The site on this target posed a mixed chemical problem: exposed hydrophobic side chains along a helix lay beside acidic loops and a strand, so a binder had to cover a greasy surface while accommodating the charges around it. The target was the DNA polymerase beta domain protein region from Fusobacteriaceae, and the binder was an 84-residue minibinder.

Target sequence: MINLRKINLLRDKLQILYNAERVYVFGSYAWGEPTEDSDLDILVISNKFKELSLGKRIAKATDILFDLDFPVDLVVETSEEFNLSKNTRGSLESYVDSKGVVLHG

Starting binder: NNEAEKEGKVSPAGRRKIRKKIREVNKLFEEAEEAEDEEESKAIEKKFRKKLRELRNLMKKYGVSKRHAAKILETKERIFRDSQ

A model of the two together, with the target as the first chain:
Amino acid sequence: MINLRKINLLRDKLQILYNAERVYVFGSYAWGEPTEDSDLDILVISNKFKELSLGKRIAKATDILFDLDFPVDLVVETSEEFNLSKNTRGSLESYVDSKGVVLHG
Amino acid sequence: NNEAEKEGKVSPAGRRKIRKKIREVNKLFEEAEEAEDEEESKAIEKKFRKKLRELRNLMKKYGVSKRHAAKILETKERIFRDSQ
Repeated sequence: MINLRKINLLRDKLQILYNAERVYVFGSYAWGEPTEDSDLDILVISNKFKELSLGKRIAKATDILFDLDFPVDLVVETSEEFNLSKNTRGSLESYVDSKGVVLHG
Repeated sequence: NNEAEKEGKVSPAGRRKIRKKIREVNKLFEEAEEAEDEEESKAIEKKFRKKLRELRNLMKKYGVSKRHAAKILETKERIFRDSQ
């Protein structure tokens, strides 16, 4: 399992890279029972690269994610995208809003 | 031995080579978005497949864990598809 020091390091680097409004952990590390096979699931709320496609926003974190030496699922959304989607019952964003662990913000 | 190869054991030289290859792959996302016809898109996809295979081989060579390498490759595949 990934340790808290690596998670905090990731948080610090992502908040700086994205000028993040908020960084969440979601999935098994937030509300489940992570195993040795669990990826770390991270959602970043940021408007910094709003003109870029979702994939290109994630590509900005390439070196950070590689240097962590741990598999991370990264989602990057604008505040508007997150706020709109969290109003849909059963959406990922609704679960993140209600059950996510806030690392920053 | 092979069981001793774990997360965070990639040499500095290996890390530099892998990061350079990842940036080469990332450049193909822009080329894919800017492609103007199907023939150009197919040529870019062929380059992408080659670069992705090279990246996979480098990660294996320098001991990136299978799970970490798989996640990196899956993410690049998804981004590439979204760039077309």

All structures and outcomes here were computed, and none was confirmed by experiment.

The starting binder used its first and third helices. Its R15, I18, I72 and H68 gathered around target F66, while its R67 and K71 formed salt bridges with target D39. Each mutant was built from, and compared with, the best design up to that point, called the working design.

## Mutant 1

R15H with R67F was expected to hurt badly. In helix 1, binder R15 had paired with target D67 and D69. In helix 3, binder R67 had paired with target D39 and hydrogen-bonded to the backbone of the target's E36–S38 loop. The mutant could not be placed reliably, perhaps because two positive charges had gone from an acidic site.

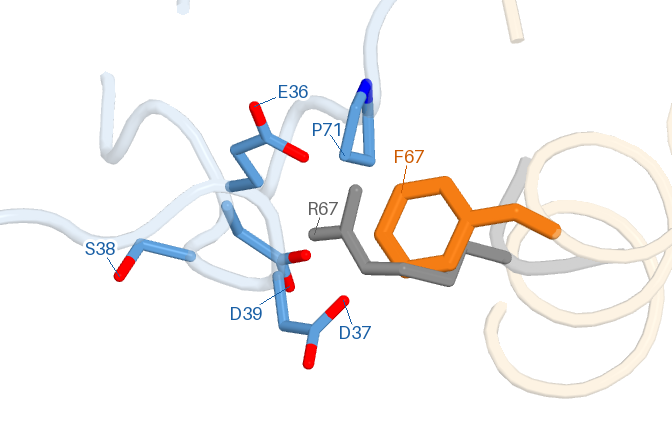
Binder R67F near target E36, D37, S38, D39 and P71, with the old side chain gray, the new one orange and target residues blue. Each close-up shows one of several predicted models, with close polar atoms joined by dashes; the description keeps to bonds found in a majority of the models.

## Mutant 2

R67Q and I79K were also expected to hurt greatly. No dependable binding geometry emerged. Glutamine can donate hydrogen bonds but cannot replace arginine's salt bridge to target D39, and lysine put a charge where binder I79 had rested against target G55. Either swap could have been responsible.

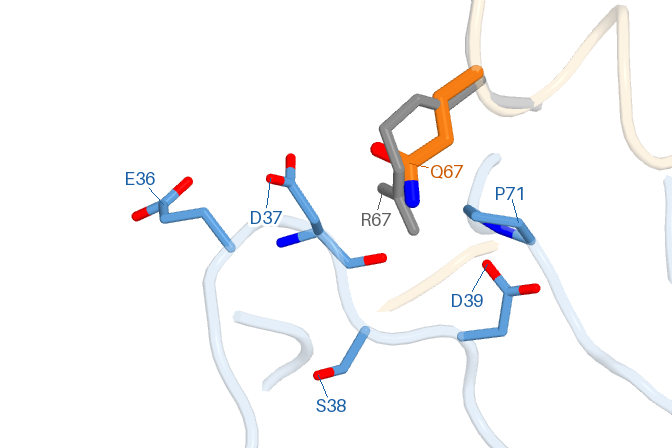
Binder R67Q, laid onto the earlier design's pose, near target E36–D39 and P71.

## Mutant 3

E30D with K76F was expected to help a great deal. Binder E30 had only grazed target K56, whereas the shorter D30 formed a salt bridge with it. In helix 3, F76 traded lysine's hydrogen bond to target T62 for nonpolar contact with the same residue, plausibly suiting threonine's methyl group. Binder D82 also gained hydrogen bonds to target S53 and the G55 backbone, though a few contacts elsewhere lapsed. The swaps shared the credit, and this mutant became the working design.

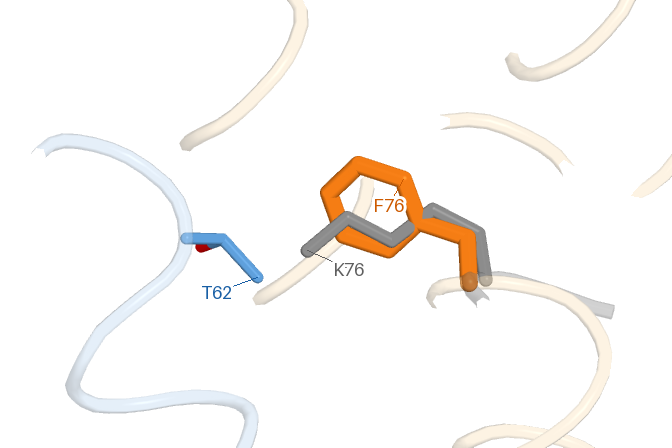
Binder K76F beside target T62.

## Mutant 4

Together, R15K, N26I and E33M were expected to hurt severely. These helix 1 swaps kept the charge facing target D67 but removed the groups that hydrogen-bonded to target T62 and paired with target K56. The complex was too uncertain to read new contacts from, though the loss of polar partners offered a possible explanation.

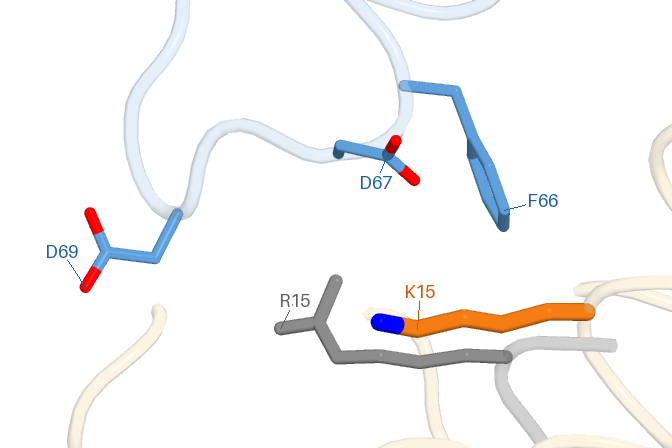
Binder R15K near target F66, D67 and D69.

## Mutant 5

A large penalty was expected from I18D with E74A. Binder D18 still touched target F66, but presented a carboxylate to the ring where isoleucine had offered hydrocarbon. Binder R19 and H68 both lost contact with that ring. Alanine removed binder E74's like-charge approach to target D73, so the acid at position 18 seemed the likelier cause.

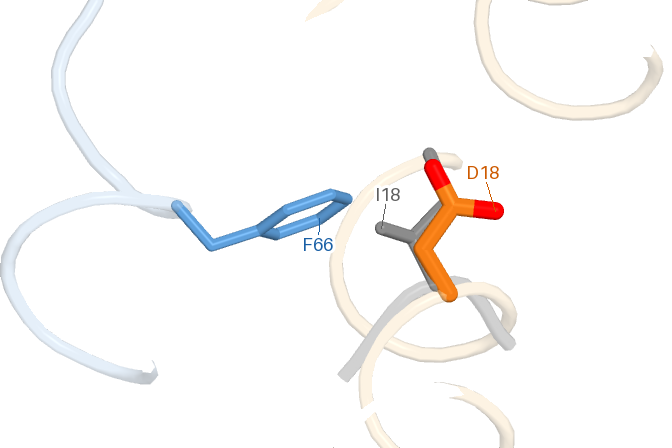
Binder I18D beside target F66.

## Mutant 6

E7T, I22M and I72L were expected to help. In a binder loop, T7 removed a negative charge near target D69 without making a lasting contact itself. The flexible M22 kept isoleucine's contacts with target T62 and F66 and also reached D63, while binder L72 covered target L65 and F66 as before. Binder F29 picked up target A59, and binder E33 gained a hydrogen bond to target S53. Less repulsion and a closer fit may both have contributed. All three swaps entered the working design.

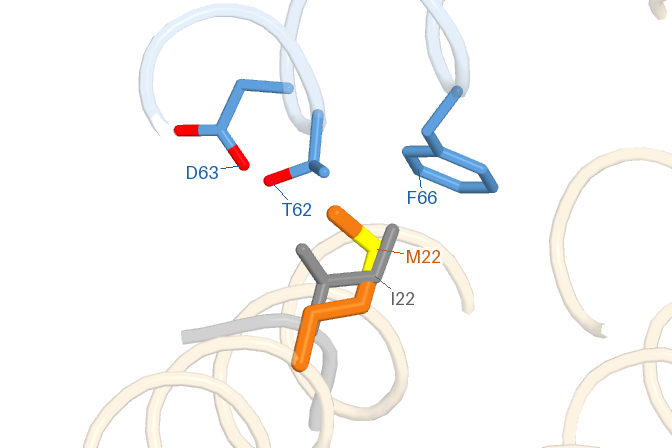
Binder I22M near target T62, D63 and F66.

## Mutant 7

The combination of M22Q, R67A and R78K was expected to hurt. Binder Q22 hydrogen-bonded to target D63 but let go of T62. Binder A67 merely brushed target P71, giving up arginine's backbone hydrogen bonds and its salt bridges to target D37 and D39. Although still positive, binder K78 kept neither arginine's salt bridge to target D73 nor its hydrogen bond to the L74 backbone, suggesting that reach and shape mattered as well as charge.

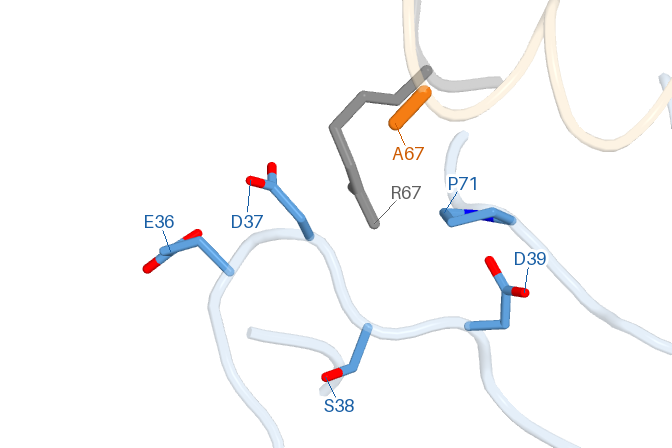
Binder R67A near target E36–D39 and P71.

## Mutant 8

M22L with H68W was expected to hurt substantially. Binder L22 retained only target F66 among methionine's partners. In helix 3, W68 extended the ring contacts to target P71 but lost histidine's hydrogen bond to the target L65 backbone. Binder L72 also came away from target L65 and F66, as though the bulky indole had propped the interface open.

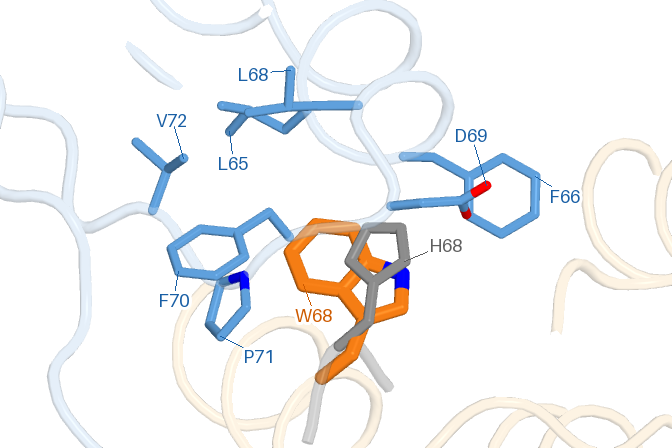
Binder H68W near target L65, F66, D69, F70 and P71.

## Mutant 9

F29N, F76G and R78W were expected to hurt heavily. The binder adopted a different pose, in which none of the new residues held a consistent contact. Gone were the phenyl rings against target A59 and T62 and arginine's bonds to target D73 and L74. Glycine may also have weakened helix 3.

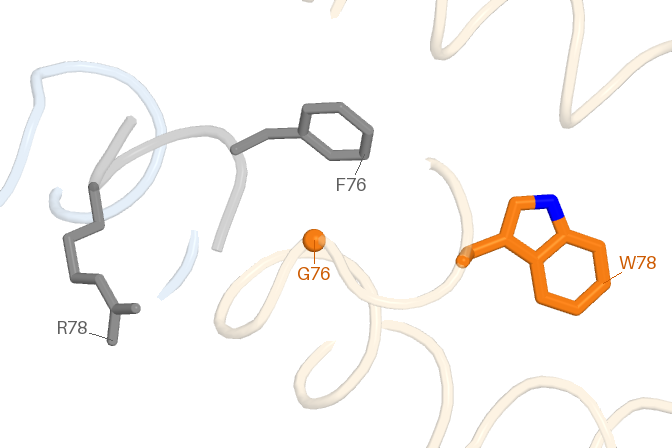
Binder R78W and F76G, with the old binder laid onto the new pose and no target residue close enough to draw.

## Mutant 10

Combining R19K, E33R and K71I was expected to hurt markedly. Binder K19 preserved the salt bridge to target D67. Binder R33 still hydrogen-bonded to target S53, but its reversed charge ended the pairing with K56. Binder I71 stayed against target D39 and P71 while losing lysine's salt bridges to D39 and D73. The broken charge pairs were the most plausible cause.

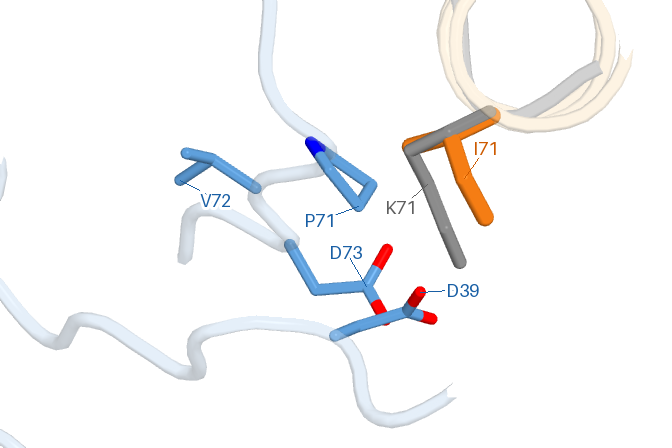
Binder K71I near target D39, P71, V72 and D73.

## Mutant 11

S65P, H68N and L72I were expected to hurt considerably. Binder loop position 65 made no persistent contact either way, although proline could have constrained its backbone. Binder N68 hydrogen-bonded to the backbone of target L68 instead of L65, and lost histidine's contacts with target F66 and F70. Binder I72 kept leucine's partners, so suspicion fell mainly on the other two swaps.

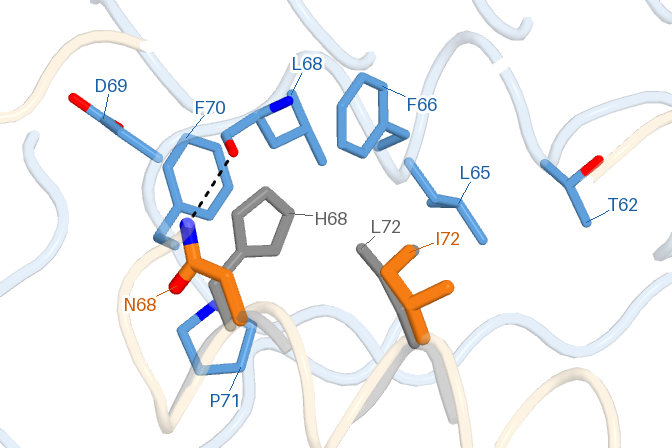
Binder H68N and L72I near target L65, F66, L68, D69 and F70.

## Mutant 12

F29I with E33D was expected to make little difference. Binder I29 left target A59 and only skimmed K56. Binder D33 lost the hydrogen bond to target S53 but kept the salt bridge to K56, which may have been the more valuable contact. The working design stayed unchanged.

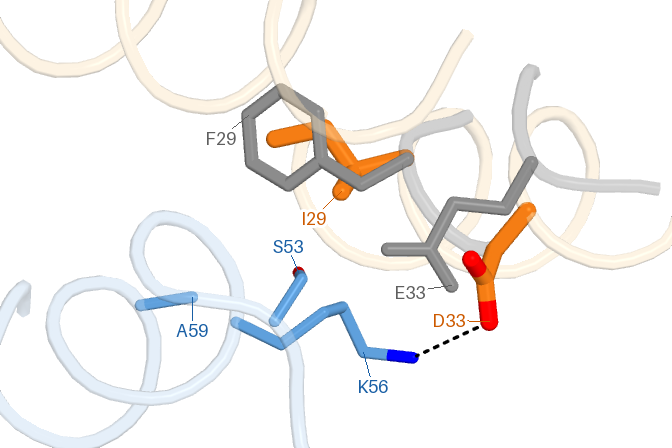
Binder E33D and F29I near target S53, K56 and A59.

## Mutant 13

N26H, L72V and I79N were expected to hurt. Binder H26 kept the hydrogen bond to target T62 and added contacts with I58 and A59, and binder V72 still met target L65 and F66. However, the polar N79 retained only target I58, losing G55 and A59. The pose shifted and binder D30 parted from target K56, so the added contacts apparently did not compensate.

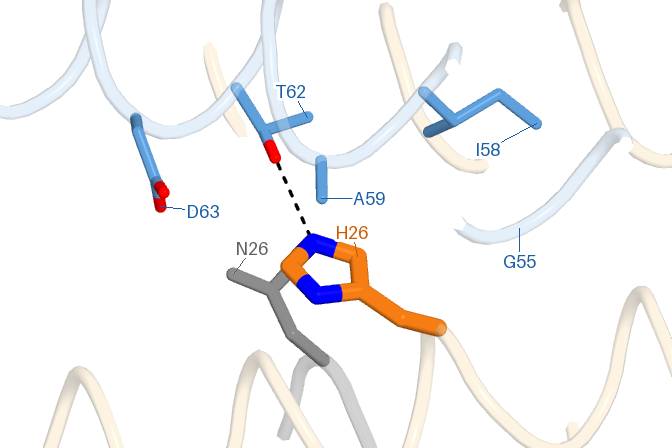
Binder N26H near target G55, I58, A59, T62 and D63.

## Mutant 14

K71F, L72Y and R78N were expected to hurt sharply. The prediction settled on no trustworthy arrangement. These helix 3 swaps removed both positive partners of target D73 and put a larger ring where leucine had fitted against target L65 and F66. Lost charge pairing, crowding or both could have been at work.

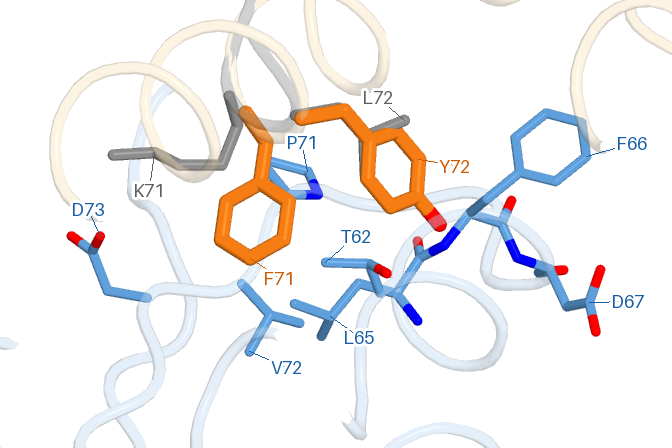
Binder K71F and L72Y, laid onto the earlier design's pose, near target L65, F66, P71, V72 and D73.

## Mutant 15

With H68K, R78V and I79Q, the expected harm was large. The binder's placement was again unresolved. The swaps took away the ring beside target F66 and F70, an arginine paired with target D73, and the nonpolar cover over target G55, I58 and A59. Their separate effects could not be told apart.

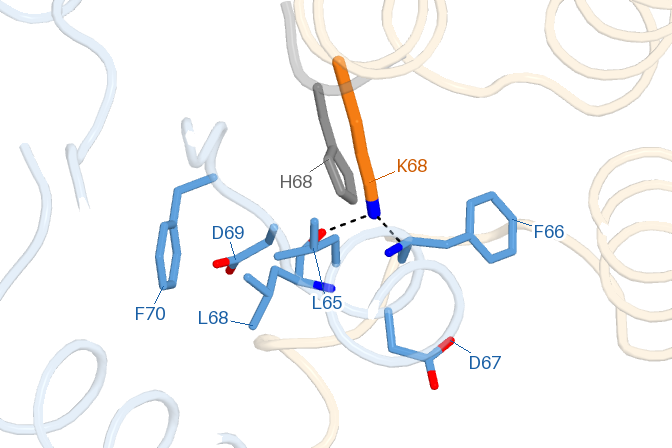
Binder H68K near target L65, F66, D69 and F70.

## Mutant 16

E33D with S65G was expected to neither help nor hurt appreciably. Binder D33 again kept its salt bridge to target K56 while losing S53, and binder G65 stayed as uninvolved as serine had been. Either acid appeared adequate at position 33. Neither swap was carried forward.

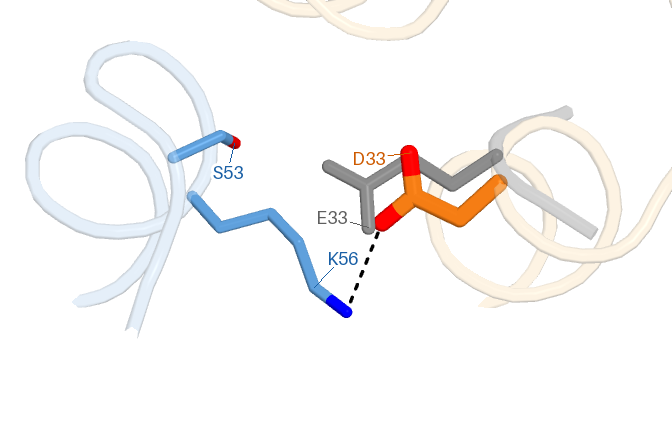
Binder E33D near target S53 and K56.

## What the target wants

The best design overall was mutant 6, which carried E7T, I22M, E30D, I72L and K76F and was predicted to bind far better than the starting binder.

Final sequence: NNEAEKTGKVSPAGRRKIRKKMREVNKLFDEAEEAEDEEESKAIEKKFRKKLRELRNLMKKYGVSKRHAAKLLETFERIFRDSQ

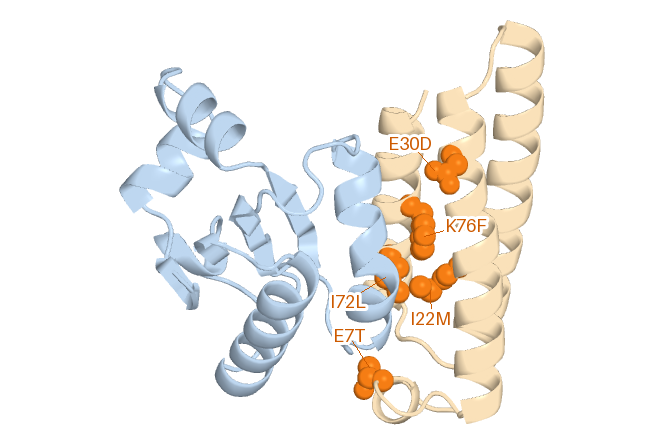
The final complex, with the target pale blue, the binder pale orange and side chains that differ from the start shown as orange spheres.

Because swaps always came in groups, preferences at single positions remained inferences. The predictions favored nonpolar cover along the target helix: binder I18, M22 and L72 around target F66, binder F76 against target T62, and binder I79 over target G55–A59. At binder position 68 they favored histidine, which combined ring contacts with a backbone hydrogen bond.

Around that core, they favored matched charges: binder R15 and R19 toward target D67, binder R67 and K71 toward target D39, binder K71 and R78 toward target D73, and acids at binder positions 30 and 33 toward target K56. Binder position 29 tolerated isoleucine and position 65 glycine. The changes to avoid were removing or reversing the paired charges, placing polar groups at binder positions 18 or 79, and putting larger rings at 68 or 72.